The starting design is a nanobody that lies across a mostly helical surface of SKP1-like protein 1A from Arabidopsis thaliana, touching it with both its CDR loops and its framework.

Target: MSAKKIVLKSSDGESFEVEEAVALESQTIAHMVEDDCVDNGVPLPNVTSKILAKVIEYCKRHVEAAASKAEAVEGAATSDDDLKAWDADFMKIDQATLFELILAANYLNIKNLLDLTCQTVADMIKGKTPEEIRTTFNIKNDFTPEEEEEVRRENQWAFE

Starting design: EVQLLESGGGLVQPGGSLRLSCAASGFTSDLQQMSWVRQAPGKGPEWVSAIILDIGWTDYADSVKGRFTISRDNSKNTLYLQMNSLRAEDTAVYYCAKYDDYGGELVVYRGQGTLVTVSS

Here is the predicted structure of the unmutated complex.
Amino acid sequence: MSAKKIVLKSSDGESFEVEEAVALESQTIAHMVEDDCVDNGVPLPNVTSKILAKVIEYCKRHVEAAASKAEAVEGAATSDDDLKAWDADFMKIDQATLFELILAANYLNIKNLLDLTCQTVADMIKGKTPEEIRTTFNIKNDFTPEEEEEVRRENQWAFE
Amino acid sequence: EVQLLESGGGLVQPGGSLRLSCAASGFTSDLQQMSWVRQAPGKGPEWVSAIILDIGWTDYADSVKGRFTISRDNSKNTLYLQMNSLRAEDTAVYYCAKYDDYGGELVVYRGQGTLVTVSS
Repeated sequence: MSAKKIVLKSSDGESFEVEEAVALESQTIAHMVEDDCVDNGVPLPNVTSKILAKVIEYCKRHVEAAASKAEAVEGAATSDDDLKAWDADFMKIDQATLFELILAANYLNIKNLLDLTCQTVADMIKGKTPEEIRTTFNIKNDFTPEEEEEVRRENQWAFE
Repeated sequence: EVQLLESGGGLVQPGGSLRLSCAASGFTSDLQQMSWVRQAPGKGPEWVSAIILDIGWTDYADSVKGRFTISRDNSKNTLYLQMNSLRAEDTAVYYCAKYDDYGGELVVYRGQGTLVTVSS
């Protein structure tokens, strides 16, 4: 019942007090809690306060969502679609911040955040049409007429 | 000056193997995501594979999954594409690419490409 608090200390010296359930979203921090090594706060030397704030925001939302789902009975309001929409909105960040989040999620071993952030990066290219890739990568047909004919001659069945 | 240089292309028989290299230099930011794309003659370009370099996360197009492996050499700032069980449809110019978003503006770097020809 009593909400235990964990203090997280960012690389640039800021302290964040969070509920234990939020901190336990990190397997790295969970191991420190299991070892009872959190009396003076948990130093996170590779995570700035800006990024740590975003990590905490993610973890809080997901802990809240899990708690609401666990309390759900007939007529409960919260759904997985709401959380997916929140995650999509949460990923509307610049690429520099996104890569910092990837590194933080990996360091803190927060698998669902890592999966979300990595998939977001992958989707920047993967979902594009061939014309979008051509435009984005400034790719032209660079074969000389001789090279193109040699490839066609050697691979006629593949290129008709 | 920012440069990506592909190498390792050549002529190979179907079922053969080839390893492409991409040497990266001149980047002021960490290399974070690298990709391979390819373009067959007369066709549009196709994404092949990506890696997030610091954590080793990888993904592949369905057409190459199980046959191609993307990797890197941290000490040489070099990206690789190991291509096994090659097929005629893998014939293409292969480009490595780096994808950056600076302040909401997408910047993509690519090399000049290396030609892979798969022919019996």

Numbering runs sequentially along each chain, not by an antibody scheme. The binder's CDR2 rests against target Asn106, Cys118 and Ala122, and its CDR3 against target Gln95, Ile125, Thr136 and Phe137. Binder Asp59 forms a salt bridge with target Lys126. All structures and outcomes here come from computation, not from experiment. Each mutant is built on, and compared with, the best design so far, called the reference.

Good or bad for binding: D54P with I55A?

Prediction: Neither good nor bad. In CDR2, Pro54 meets target Leu103 where aspartate had no steady partner, and Ala55 keeps target Asn106 while adding Leu114. The binder shifts and loses contacts elsewhere, which may offset these gains.

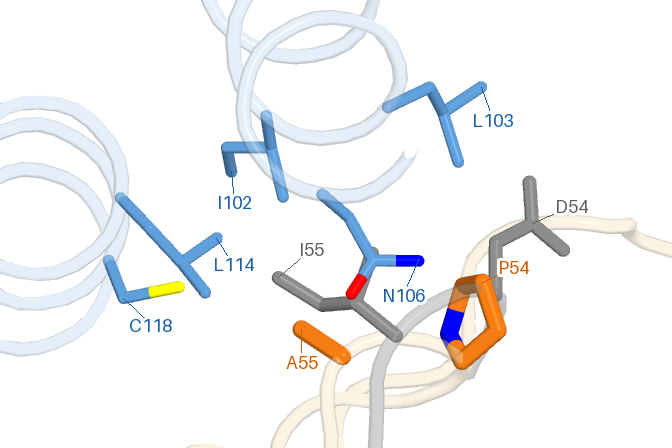
D54P and I55A near target Ile102, Leu103, Asn106, Leu114 and Cys118, with old side chains gray, new ones orange and target residues blue. Throughout, dashed lines are the polar contacts of just the one model drawn; the text goes by what most predictions agree on, which may be fewer bonds.

Does D54I bring about stronger binding than that of the reference?

Prediction: No; binding roughly matches the reference. Isoleucine also reaches target Leu103, but this extra nonpolar contact brings no evident advantage.

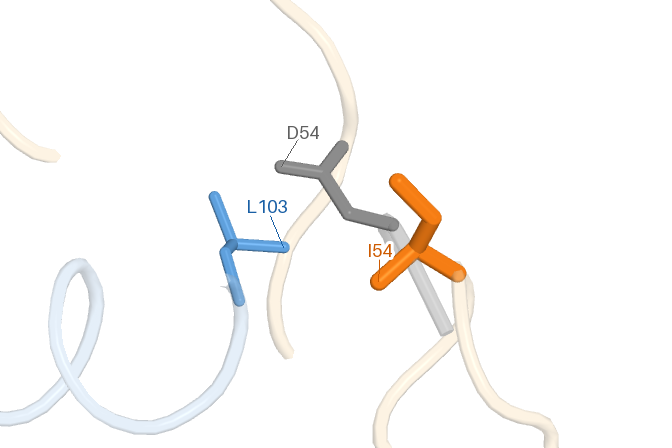
D54I beside target Leu103.

Does A97L make this nanobody a better binder?

Prediction: No, it is much the same. Ala97, at the base of CDR3, sits against target Phe137. The leucine mutant cannot be placed reliably, so contacts offer no explanation.

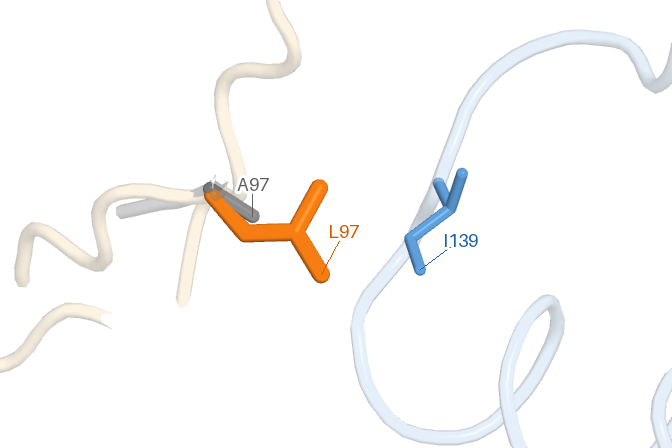
A97L near target Ile139, with the old binder overlaid on the new pose.

Tighter or looser binding after D101F?

Prediction: Looser. Asp101 in CDR3 lies against target Gln95, whose polar amide may suit a carboxylate better than a bulky ring. The mutant's placement is too uncertain to confirm this.

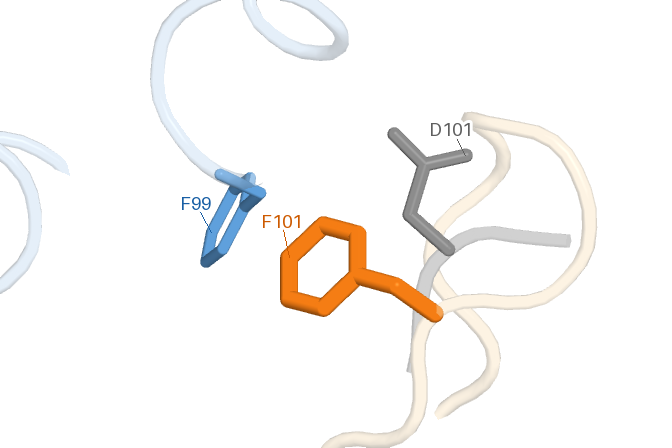
D101F near target Phe99, with the old binder overlaid on the new pose.

Good or bad for binding: W57I with D100L?

Prediction: Bad. Trp57 in CDR2 covers target Cys118 and Ala122, while Asp100 in CDR3 has no steady partner. Losing the broad ring is a plausible cause, but the mutant has no dependable pose and either change could be responsible.

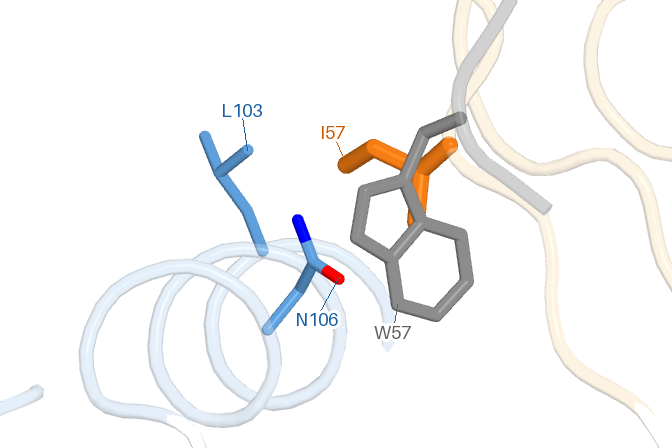
W57I near target Leu103 and Asn106, with the old binder overlaid on the new pose.

Does Q32S give stronger binding than the reference?

Prediction: No; binding is about level. Neither glutamine nor serine at this CDR1 position holds a contact with the target, and the binder shifts, trading contacts elsewhere.

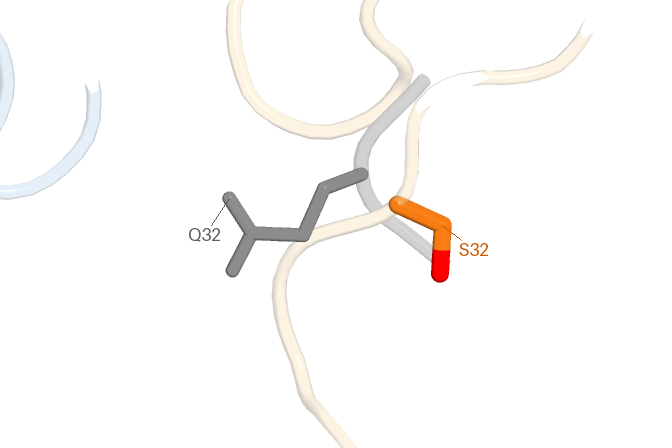
Q32S, with the old binder overlaid on the new pose and no target residue near enough to draw.

Does Q33I make for a better binder?

Prediction: Yes, it does. Gln33 in CDR1 touches target Val121; isoleucine keeps that contact and adds target Phe99. A branched hydrocarbon probably suits these greasy neighbours better than an amide does. Binder Ile55 also gains target Leu114. This mutant becomes the reference.

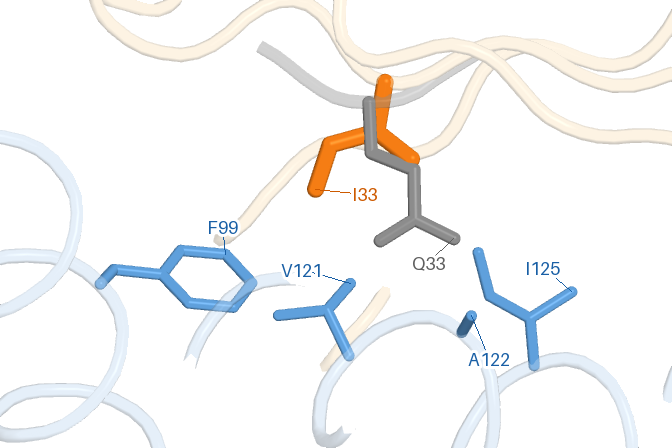
Q33I among target Phe99, Val121, Ala122 and Ile125.

Tighter or looser binding after Y99V?

Prediction: Tighter. Both side chains at this CDR3 position lean on target Ile125, so the local contacts do not explain the gain. Elsewhere, framework Val37 picks up target Ile139. The reference now carries Q33I and Y99V.

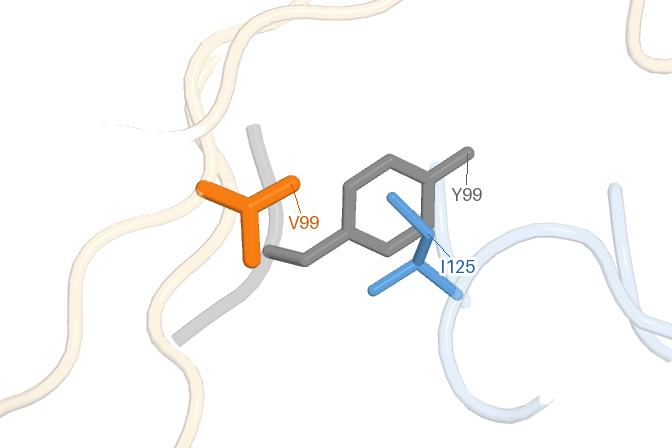
Y99V beside target Ile125.

Good or bad for binding: V99Y with D101E?

Prediction: Neither. The restored tyrosine touches target Phe137 as well as Ile125. Binder Asp101 rests on target Phe99 in the reference, and the longer glutamate also reaches target Gln95 and Ala96. Losses elsewhere, including binder Val37 against target Ile139, may cancel the benefit.

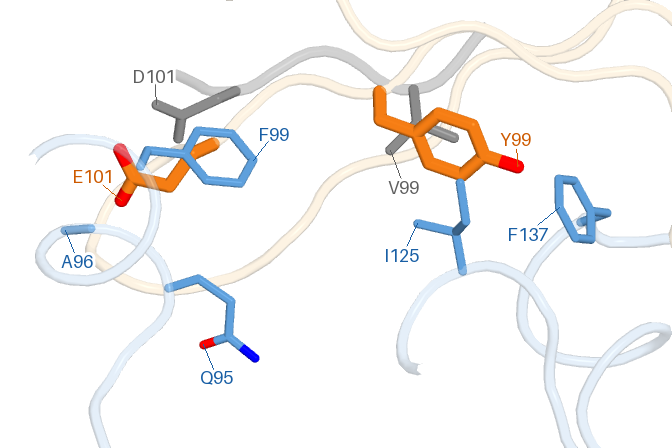
V99Y and D101E with target Gln95, Ala96, Phe99, Ile125 and Phe137.

Do D54P and V99Y together bring about stronger binding than that of the reference?

Prediction: Yes, slightly stronger. Binder position 54 still lacks a steady partner, and position 99 stays on target Ile125. The pose shifts, however: binder Ile52 gains target Val121, binder Ile55 gains target Ile102, and binder Asp101 hydrogen-bonds to target Gln95. Proline may stiffen CDR2, though this comparison cannot credit either change alone. The new reference carries Q33I and D54P, with Tyr99 restored.

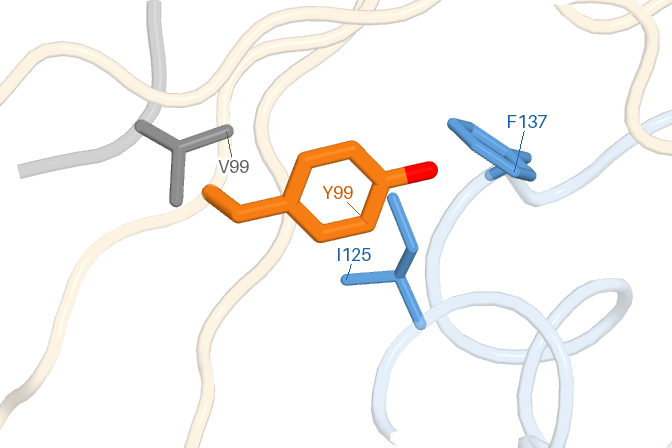
V99Y near target Ile125 and Phe137.

Does W57F with Y99I make this a better binder?

Prediction: No, it is hardly different. Phe57 covers target Cys118, Gln119 and Ala122 just as tryptophan does, suggesting that a smaller aromatic ring can serve. Ile99 keeps target Ile125 and adds Phe137, while binder Asp101 loses its hydrogen bond.

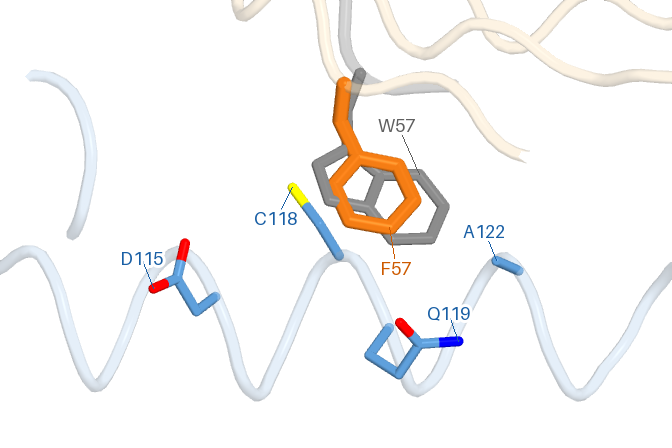
W57F with target Asp115, Cys118, Gln119 and Ala122.

Tighter or looser binding after Y99V, now alongside Pro54?

Prediction: Neither, really. Valine again replaces tyrosine against target Ile125, and binder Val37 again gains target Ile139. This time hydrogen bonds to target Gln95 and Lys128 are lost, which may be why the earlier benefit does not recur. Tyr99 stays.

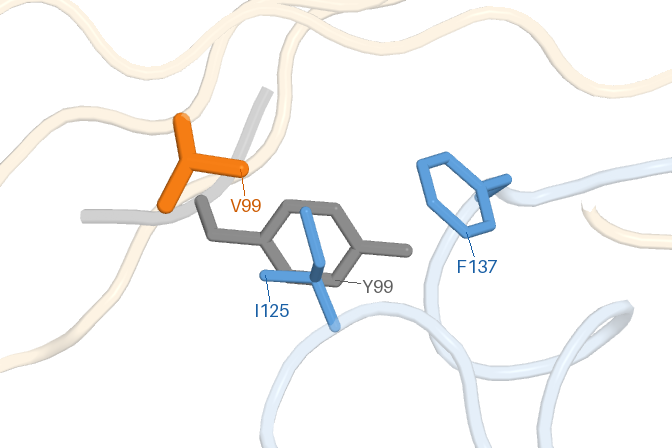
Y99V near target Ile125 and Phe137.

Good or bad for binding: D30E?

Prediction: Neither good nor bad. Asp30 in CDR1 only grazes target Leu103, whereas the longer glutamate settles against it. A charged side chain probably gains little from a nonpolar partner.

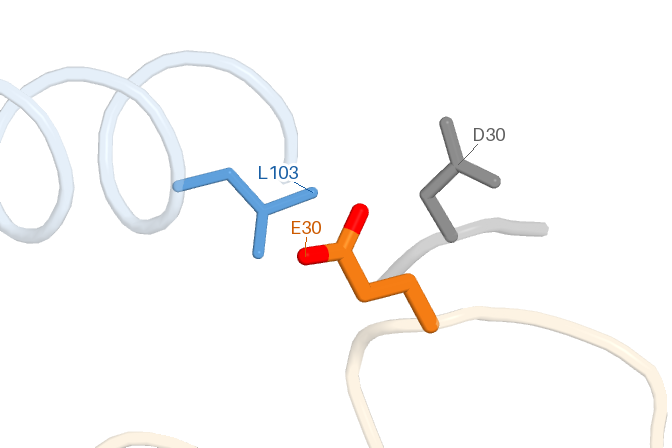
D30E beside target Leu103.

Does I52M lead to stronger binding than that of the reference?

Prediction: No, binding weakens slightly. Methionine keeps this CDR2 position's contacts with target Cys118 and Val121 and adds Ala122. But the pose shifts, taking binder Ile55 off target Ile102 and Leu114, and binder Asp101 off target Phe99. The longer, more flexible chain may fit at its neighbours' expense.

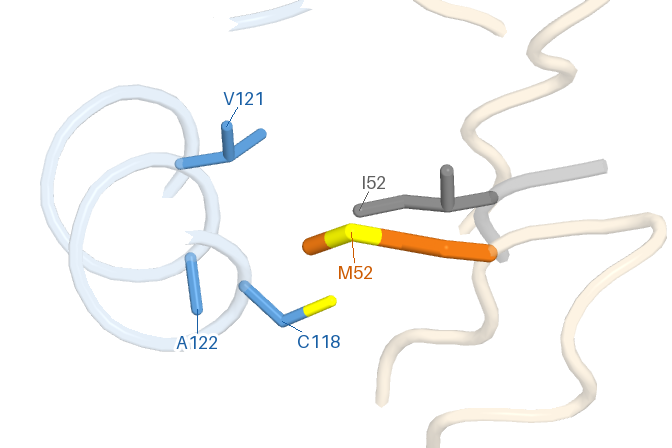
I52M with target Cys118, Val121 and Ala122.

Does I55V with D101G make this nanobody a better binder?

Prediction: No, it is about the same. Val55 trades target Ile102 for Cys118 while keeping Asn106 and Leu114. Gly101 gives up aspartate's contacts with target Gln95 and Phe99, but its backbone hydrogen-bonds to that of target Ala96, perhaps compensating.

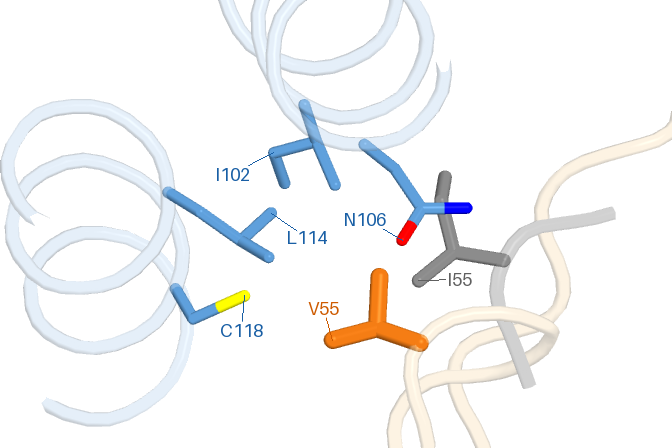
I55V with target Ile102, Asn106, Leu114 and Cys118.

Tighter or looser binding after I55A?

Prediction: Slightly tighter. Alanine lets go of target Ile102 and Asn106 but keeps Leu114, and binder Pro54 now meets target Leu103. The smaller side chain may let CDR2 settle differently. Pro54 and Ala55 together make no difference in the starting design, so their benefit may depend on Ile33. I55A joins the reference.

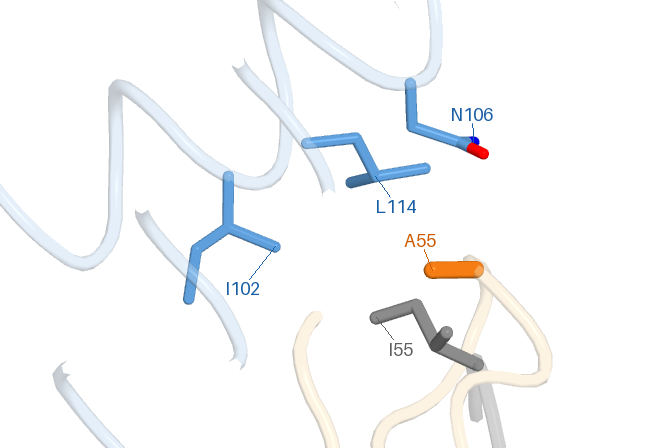
I55A with target Ile102, Asn106 and Leu114.

Good or bad for binding: G104L?

Prediction: Bad. Gly104 in CDR3 just brushes target Gln95, and leucine does no more with target Ala96. As the binder shifts, its Asp101 loses the hydrogen bond to target Gln95 and its Pro54 leaves target Leu103. The loop may need glycine's backbone freedom.

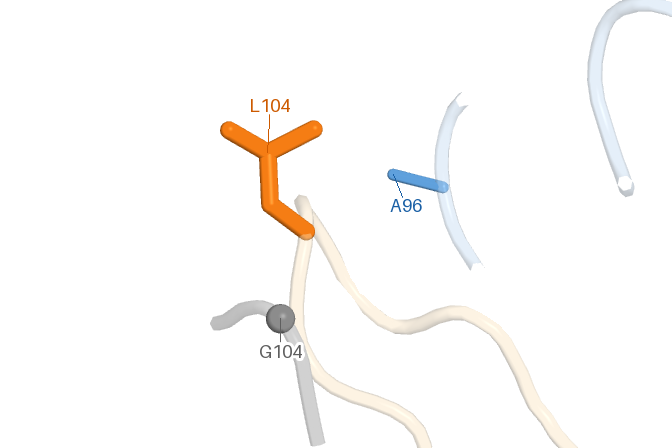
G104L near target Ala96, with the old binder overlaid on the new pose.

Does V108Y bring about stronger binding than that of the reference?

Prediction: No, binding weakens. Val108 in CDR3 nestles against target Thr136 and Phe137, while tyrosine lands on target Ile133 and Ile139 instead. Framework Val37 loses target Phe137, and framework Pro45 loses target Ile133 and Arg134. The ring seems too large to preserve this packing.

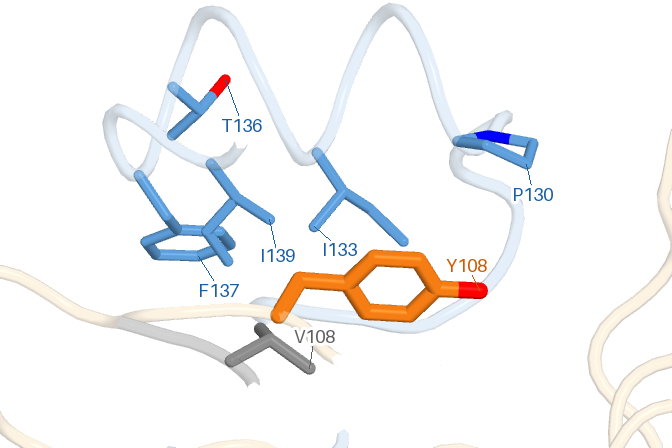
V108Y with target Pro130, Ile133, Thr136, Phe137 and Ile139.

The best design overall carries Q33I, D54P and I55A. It is predicted to be far better than the start, with moderate confidence in its modelled interface.

Final design: EVQLLESGGGLVQPGGSLRLSCAASGFTSDLQIMSWVRQAPGKGPEWVSAIILPAGWTDYADSVKGRFTISRDNSKNTLYLQMNSLRAEDTAVYYCAKYDDYGGELVVYRGQGTLVTVSS

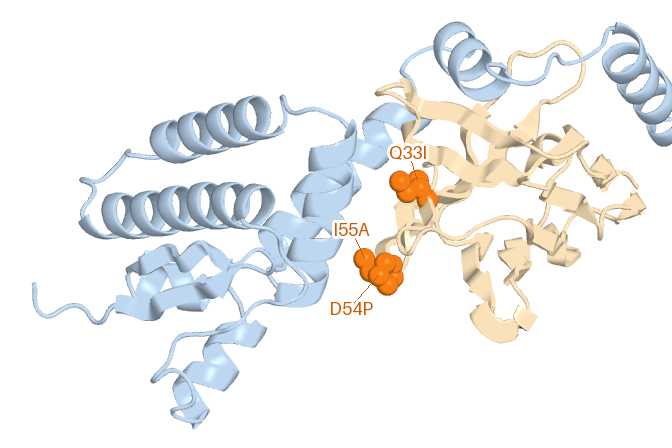
The whole final complex, with the target pale blue, the binder pale orange and the side chains changed by Q33I, D54P and I55A as orange spheres.

For this target, the predictions favor compact nonpolar side chains against its helices. The clearest case is binder Ile33, on target Phe99 and Val121. In CDR2 they lean toward isoleucine over methionine at 52, and toward Pro54 with a small Ala55, facing target Leu103 and Leu114. An aromatic ring at binder position 57 covers target Cys118, Gln119 and Ala122. Binder position 99 needs no single identity, since tyrosine, valine and isoleucine all reach target Ile125.

The favored design also gathers the small Val37, Ala97 and Val108 around target Phe137. It retains polar links from binder Asp101 to target Gln95 and from binder Asp59 to target Lys126, although the latter goes untested. What the predictions discourage is extra bulk at particular CDR3 sites: phenylalanine at 101, leucine at 104 and tyrosine at 108.